# A nanobody against a tail fiber protein: which side chains suit the surface?

The target is a tail fiber protein; the sequence shown may be only one domain of it.

Target sequence: MKQALLTSYVKATGKRGSRIKVTGGINSAMYPFDSAISVEENHAVAAGHYVYEMNKMRGGDGRVWTITDGGSTPDTNGYAFIITLGTV

Starting nanobody, the first incumbent, numbered sequentially from its first residue: QVQLVESGGGLVQAGGSLRLSCAASGRTFSAYSVGWFRQAPGKEREIVGAISAFSRSTYYADSVRGRVTISRDYAQNTVYLQMNSLKPEDTAVYYCAAAFNWGSEPRPPESQYAYWGQGTQVTVSS

Computed backbone of the complex, before any changes:
Amino acid sequence: MKQALLTSYVKATGKRGSRIKVTGGINSAMYPFDSAISVEENHAVAAGHYVYEMNKMRGGDGRVWTITDGGSTPDTNGYAFIITLGTV
Amino acid sequence: QVQLVESGGGLVQAGGSLRLSCAASGRTFSAYSVGWFRQAPGKEREIVGAISAFSRSTYYADSVRGRVTISRDYAQNTVYLQMNSLKPEDTAVYYCAAAFNWGSEPRPPESQYAYWGQGTQVTVSS
């Protein structure tokens, strides 16, 4: 089974620093932007954290989500990641 | 910023087994390739093996092939090195290291490993 996650940069506000928004099928989540690492790395780490949280919520059928592909979106504001459910 | 801490080193007799752990803090490191390296006194640091980000591909150096296994625990944000049939020549300080490479490549060039642990000593006696 495969799904896509979309990530995008969210600029700082007066109350919160810059963030990466990760959008899945039903919900989204926000993760801090770290200026000490690259833009691509920020997006991939945020997607990885989202997948980590997805896996924490799974039942014990032995299958986990992993990221298996991805690339920048056409507008270059974000990334798309392909996640695959399978046994490890 | 990923901080890596190795554990599980110690003294073991030849033929024995050890499991080393590489725990990350600060953020998840599932987006990183993780390599295990070792350095014996007076020798250059050498790769033992590596596991790719996300896709679970692994690489093992010829000197340890068949005796080591690298695995990932996403729930604990930890990578393991299981070493079996240990030999005195496996005596070294073992380091885990992380490189950003979220593709299928388990083993990026060593220069891409940006985050390194402090090391854990493994001593294999005769």

Every structure and every outcome below comes from computation; nobody has yet tested any of these effects at the bench.

## CDR2 against the target's strands

Q: In the starting design, the binder's Phe54 sits in CDR2 and packs against the target's Ile67, on a strand. What does the mutation Phe54→Trp do?

A: It is predicted to be neutral, so the incumbent keeps Phe54. In the model, Trp54 still covers Ile67 and also reaches the helix residue Ala44, while the binder's Thr28 gains a hydrogen bond to the backbone of Gly48's neighbor, His49. Trp is larger than Phe, which probably explains the extra reach, but the calculation sees no real benefit in it.

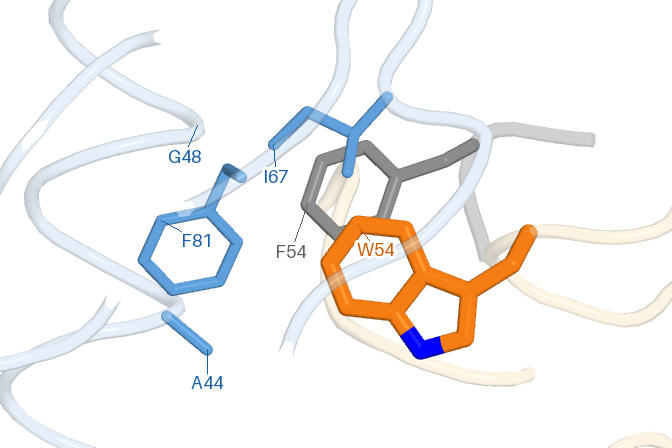
Close-up of Phe54→Trp, with the old side chain in gray, the new one in orange and the target's Ala44, Gly48, Ile67 and Phe81 in blue. Dashes in these pictures mark polar contacts in a single prediction; a bond that most other predictions lack is treated as absent in the text.

## CDR1 along the helix

Q: Ser30, in the binder's CDR1, makes only slight contact with the target's Gly48. What happens with Ser30→Tyr?

A: The mutation is predicted to be beneficial, and Tyr30 joins the incumbent. The new side chain lies against Gly48, His49 and Tyr52 of the target. There is a cost nearby, since Thr28 lets go of His49 and Tyr32 of Val45. A likely reason for the net gain is size: a broad aromatic ring covers surface that a small Ser leaves open.

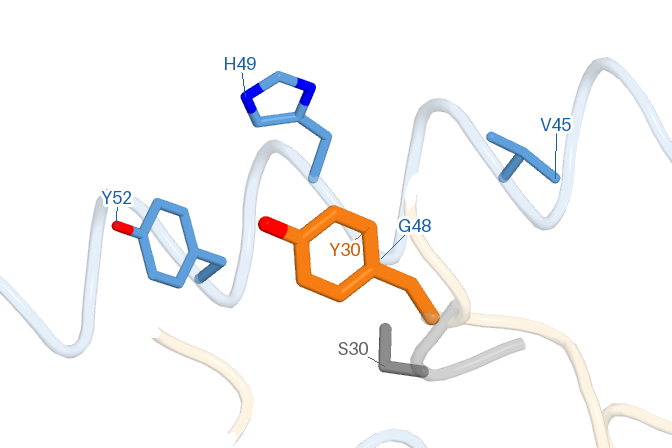
Close-up of Ser30→Tyr beside the target's Val45, Gly48, His49 and Tyr52.

## CDR1 and CDR3 on either side of the acidic patch

Q: The incumbent's Arg27, in CDR1, forms a salt bridge with the target's Asp34 and packs on Ile37. Phe100, in CDR3, rests on Glu40, Glu41 and Ala44. What if one design carries both Arg27→Glu and Phe100→Trp?

A: The calculation strongly disfavors it, and the incumbent stands. The model cannot place this complex with confidence, so there are no new contacts to read. Glu27 would bring a negative charge toward Asp34 where a positive one had been, which may well contribute, but the design cannot separate that from the effect of Trp100.

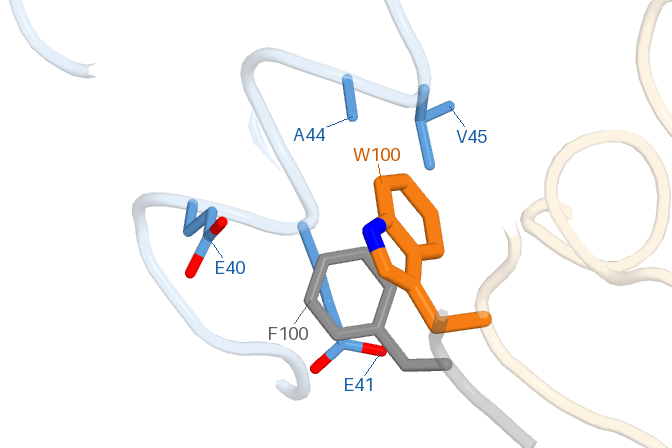
Close-up of Phe100→Trp with the target's Glu40, Glu41, Ala44 and Val45.

Q: Ala31, in CDR1, packs on the target's Ala44 and Val45. Trp102, in CDR3, hydrogen-bonds to Glu40 and packs on Ala44, Asp69, Gly70 and Phe81. How does the pair Ala31→Val and Trp102→Met fare?

A: Predicted affinity is higher, and both mutations are carried forward. Val31 keeps the same two neighbors. Met102 gives up the hydrogen bond but still packs on Glu40, Gly70 and Phe81, and adds Tyr79. The binder also shifts on the target: Phe54 gains Thr68 and Asp69, while Tyr30 loses His49 and Tyr52. Flexible, greasy Met may settle more easily here than bulky Trp, though the gain belongs to the pair.

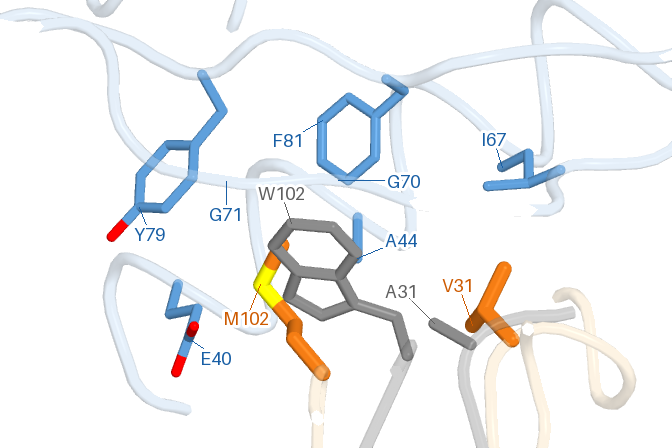
Close-up of Trp102→Met and Ala31→Val, the old binder laid onto the new pose, with the target's Glu40, Ala44, Ile67, Gly70, Gly71, Tyr79 and Phe81.

## The edges of CDR1 and CDR2

Q: Thr28, in CDR1, now packs on the target's Gly48, and Ser55, in CDR2, has no steady contact with the target. What do Thr28→Tyr and Ser55→Asp do together?

A: They are predicted to destabilize the complex severely, so neither is kept. Yet Tyr28 is busy in the model: it packs on Ala44, Ile67, Asp69 and Phe81 and hydrogen-bonds to the backbone of Gly70. Asp55 still finds no steady partner. The binder takes up a different pose, and the large Tyr may have forced that change. The contact list alone does not explain the drop, a reminder that more contacts for one residue need not mean a better complex.

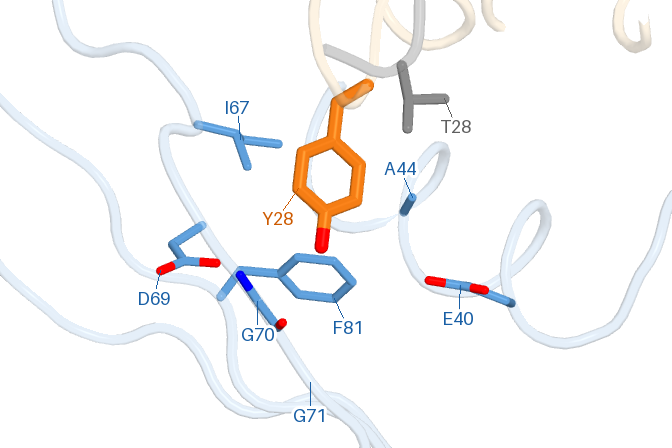
Close-up of Thr28→Tyr, the old binder laid onto the new pose, with the target's Glu40, Ala44, Ile67, Asp69, Gly70, Gly71 and Phe81.

## Arg27 and Met102

Q: In the incumbent, Arg27 holds its salt bridge with Asp34 and packs on Ile37 and Val45, while Met102 packs on Glu40, Gly70, Tyr79 and Phe81. What follows from Arg27→Asn with Met102→Tyr?

A: Predicted affinity is lower, though the fall is smaller than for the Thr28→Tyr design. The incumbent is unchanged. Asn27 now touches only Tyr52, and Tyr102 keeps its neighbors except Tyr79. Elsewhere Tyr30 gains Tyr52, but Thr28 loses Gly48, Phe54 loses Asp69, and Arg56 loses a hydrogen bond to Thr66. A stiff ring at 102 may fit less well than flexible Met, but the two mutations cannot be told apart.

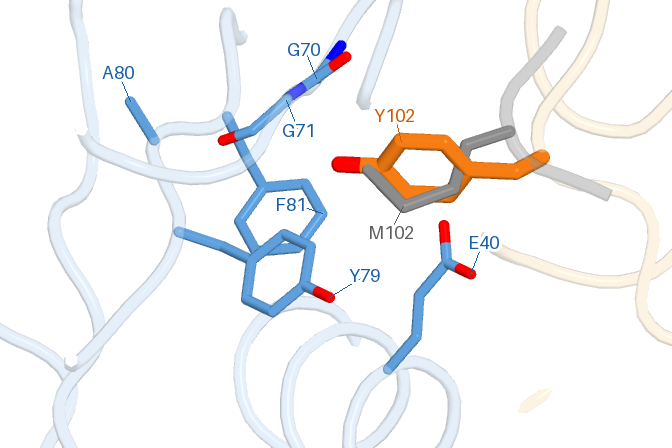
Close-up of Met102→Tyr with the target's Glu40, Gly70, Gly71, Tyr79, Ala80 and Phe81.

## The aromatic residues of CDR1 and CDR3

Q: Tyr30 hydrogen-bonds to the backbone of the target's Gly48, and Phe100 packs on Glu40, Glu41 and Ala44. What if Tyr30→Phe is combined with Phe100→Arg?

A: The combination is predicted to be strongly deleterious, and the incumbent stays. No reliable pose emerges. Phe30 lacks the hydroxyl that Tyr30 uses for its hydrogen bond, which is one plausible loss; how much Arg100 adds to the damage is unknown.

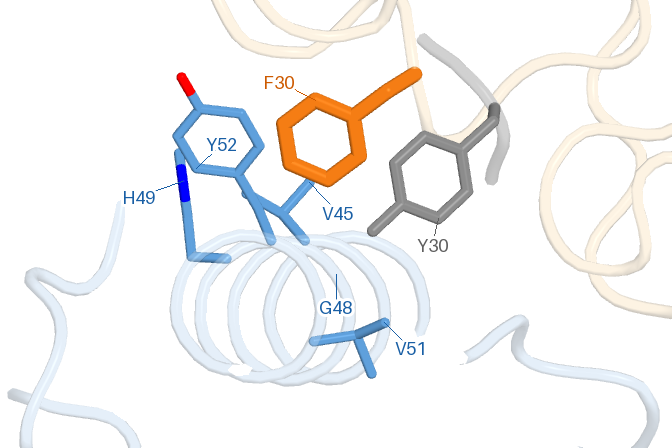
Close-up of Tyr30→Phe with the target's Val45, Gly48, His49, Val51 and Tyr52.

Q: Tyr115, also in CDR3, hydrogen-bonds to the target's Glu41, close to where Phe100 packs. What does a design with Phe100→Ser and Tyr115→Asn look like?

A: It is heavily disfavored by the calculation, and neither change is adopted. The model offers no trustworthy placement. Both mutations swap an aromatic ring for a small polar side chain, so the likely cost is lost packing surface, without showing which position matters more.

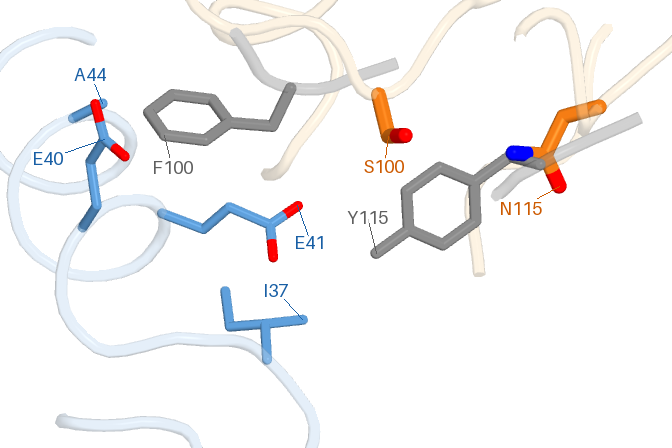
Close-up of Phe100→Ser and Tyr115→Asn with the target's Ile37, Glu40, Glu41 and Ala44.

Q: Tyr32, in CDR1, hydrogen-bonds to Glu41 and packs on Glu41 and Val45. What if it becomes Phe, while Phe100→Ile keeps position 100 hydrophobic?

A: This design, too, is predicted to be far weaker than the incumbent, which is retained. Its contacts cannot be read with any confidence. Phe32 keeps the ring but has no hydroxyl to bond with Glu41, and Ile100 is greasy but not aromatic. Either loss could matter, and the pair does not say which dominates.

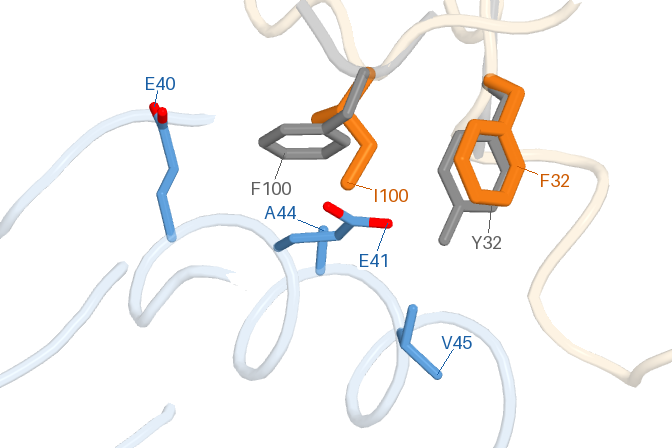
Close-up of Phe100→Ile and Tyr32→Phe, laid onto the earlier design's pose, with the target's Glu40, Glu41, Ala44 and Val45.

## CDR2 and CDR3 together

Q: Phe54 now packs on the target's Ile67, Thr68 and Asp69, and Phe100 still covers Glu40, Glu41 and Ala44. How does Phe54→Tyr with Phe100→Lys turn out?

A: It is predicted to destabilize the complex by a wide margin, so the incumbent carries on. The pose is too uncertain to interpret. A positive Lys near two Glu residues sounds attractive, but it may not make up for the ring it replaces. Tyr54 shares the uncertainty.

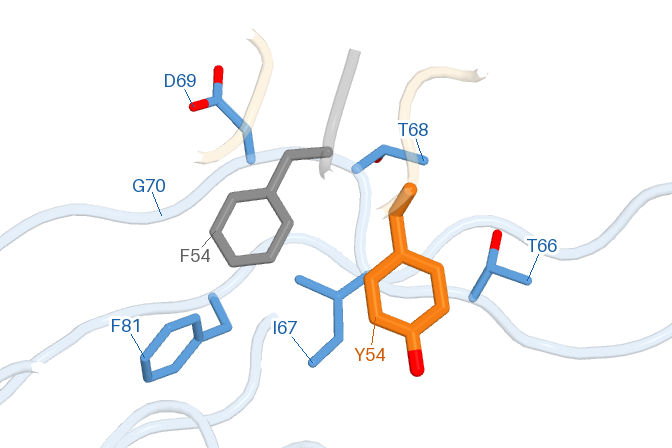
Close-up of Phe54→Tyr, laid onto the earlier design's pose, with the target's Thr66, Ile67, Thr68, Asp69, Gly70 and Phe81.

Q: Val31 packs on Ala44 and Val45, and Met102 on Glu40, Gly70, Tyr79 and Phe81. What is the effect of Val31→Met plus Met102→Asp?

A: Predicted affinity is much lower, and both residues remain as they were. No dependable contacts come out of the model. Asp102 would put a negative charge next to Glu40 and beside the hydrophobic Phe81, a plausible source of trouble, although Met31 may contribute.

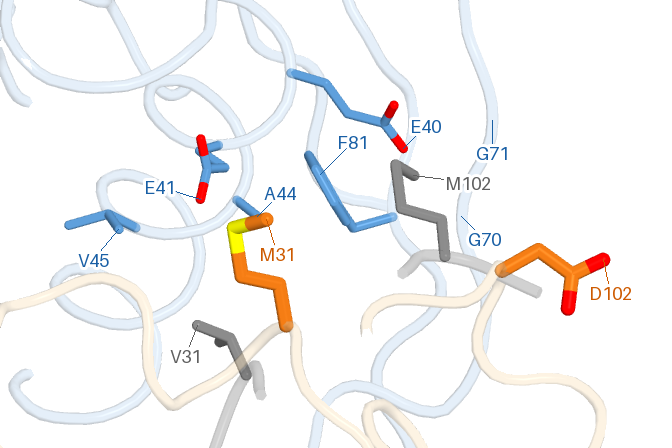
Close-up of Met102→Asp and Val31→Met with the target's Glu40, Glu41, Ala44, Val45, Gly70, Gly71 and Phe81.

Q: What if Phe54→Tyr, at the residue resting on Ile67, Thr68 and Asp69, is paired instead with Tyr115→Val, at the residue hydrogen-bonded to Glu41?

A: The design is predicted to be strongly deleterious and is set aside. Once more the arrangement is too unsure to describe. Val115 has no group that can hydrogen-bond to Glu41, which may account for part of the loss; the share due to Tyr54 stays open.

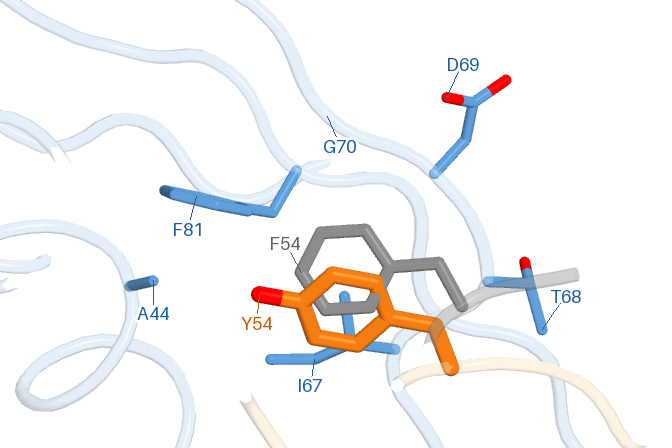
Close-up of Phe54→Tyr, laid onto the earlier design's pose, with the target's Ala44, Ile67, Thr68, Asp69, Gly70 and Phe81.

Q: Arg27 makes its salt bridge with Asp34 and packs on Ile37 and Val45; Phe54 packs on Ile67, Thr68 and Asp69. What do Arg27→Gln and Phe54→His do as a pair?

A: They are favored by the calculation, and both enter the incumbent. Gln27 leaves Asp34 and packs on Gly48 and His49, while His54 keeps Ile67 and Thr68. Tyr30 gains Tyr52, and the framework residue Tyr74 gains Val64. Against that, Thr28 loses Gly48, Arg56 its hydrogen bond to Thr66, and Met102 its contact with Glu40. With a salt bridge gone and contacts both won and lost, the list does not clearly explain the improvement.

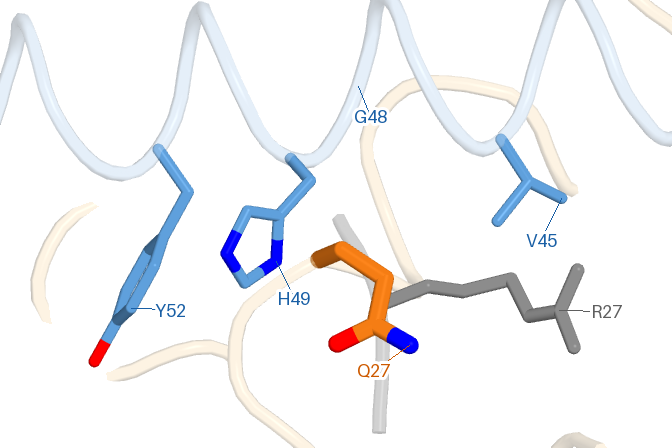
Close-up of Arg27→Gln, the old binder laid onto the new pose, with the target's Val45, Gly48, His49 and Tyr52.

## Tyrosines at the helix

Q: Tyr115 still hydrogen-bonds to Glu41. What does Tyr115→Leu do on its own?

A: It is predicted to be severely deleterious, and Tyr115 stays. The model gives no firm pose, but here a single mutation carries the whole effect. Leu has neither the ring nor the hydroxyl of Tyr, so losing the bond to Glu41 is a reasonable suspect.

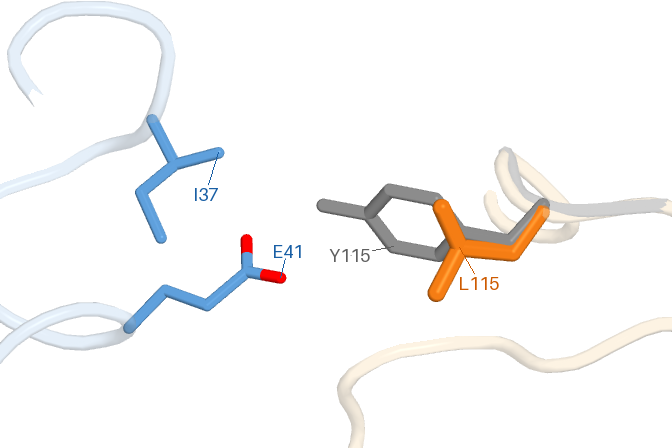
Close-up of Tyr115→Leu, laid onto the earlier design's pose, with the target's Ile37 and Glu41.

Q: Tyr30 now packs on the target's Val51, Tyr52 and Thr66 and hydrogen-bonds to Asn55. Tyr32 packs on Glu41 and Val45 and hydrogen-bonds to Glu41. What if both become Arg?

A: The double mutation is strongly disfavored, and the incumbent keeps both tyrosines. No contacts can be assigned with confidence. Arg32 might have been expected to suit the negative Glu41, but the design gives up two aromatic rings at once, which probably costs more.

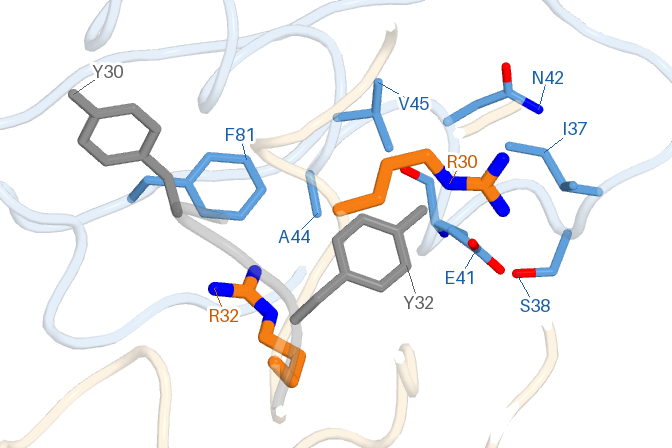
Close-up of Tyr30→Arg and Tyr32→Arg, laid onto the earlier design's pose, with the target's Ile37, Ser38, Glu41, Asn42, Ala44, Val45 and Phe81.

Q: And if Tyr30, with those same contacts, changes alone to the larger aromatic Trp?

A: Predicted affinity is far lower, and Tyr30 is kept. Trp30 packs on Gly48 and Tyr52 but loses Val51, Thr66 and the hydrogen bond to Asn55. Its greater bulk and missing hydroxyl probably both count against it.

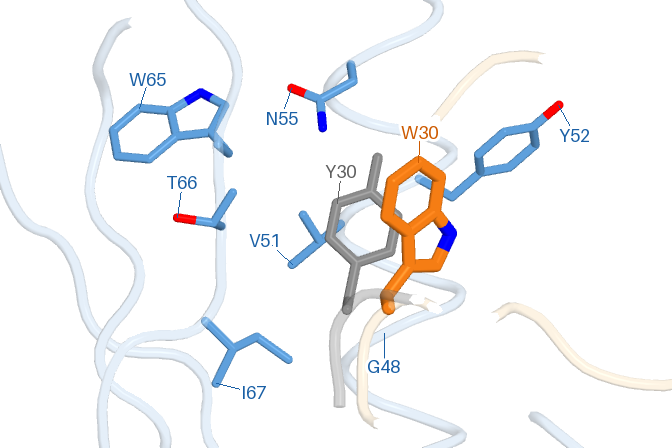
Close-up of Tyr30→Trp with the target's Gly48, Val51, Tyr52, Asn55, Trp65, Thr66 and Ile67.

## The whole interface

Q: Which design stands at the end?

A: The best is the incumbent with Arg27→Gln, Ser30→Tyr, Ala31→Val, Phe54→His and Trp102→Met. It is predicted to be far better than the starting nanobody, with moderate confidence in its modelled interface.

Final sequence: QVQLVESGGGLVQAGGSLRLSCAASGQTFYVYSVGWFRQAPGKEREIVGAISAHSRSTYYADSVRGRVTISRDYAQNTVYLQMNSLKPEDTAVYYCAAAFNMGSEPRPPESQYAYWGQGTQVTVSS

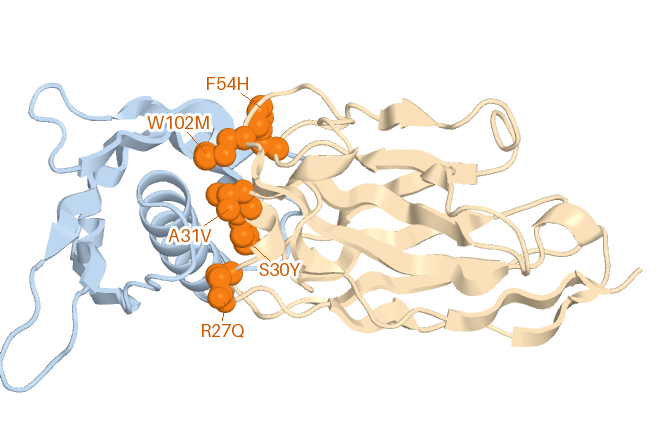
The whole final complex, target in pale blue and binder in pale orange, with the side chains that differ from the start as orange spheres.

Q: What does this target want from a binder?

A: The predictions favor an aromatic grip on the helix around Glu40, Glu41, Ala44 and Val45. Tyr115 has the clearest support there, since Leu alone is strongly disfavored. Phe100 and Tyr32 look just as important, but their replacements were only tried in pairs. Position 30 favors Tyr: it improves on Ser, and Trp alone does badly. At 31, small hydrophobic Val is in the best design, and at 102 flexible Met is; a negative charge beside Glu40 looks unwise.

Position 27 accepts neutral Gln in a favored pair, whereas Glu, facing Asp34, appears in a strongly disfavored one. Position 54, over Ile67, tolerates Trp in the starting design and carries His in the final one, while Tyr appears only in failing pairs. The predictions also advise against trusting charge alone: Arg or Lys near the glutamates never rescues a lost ring in these designs.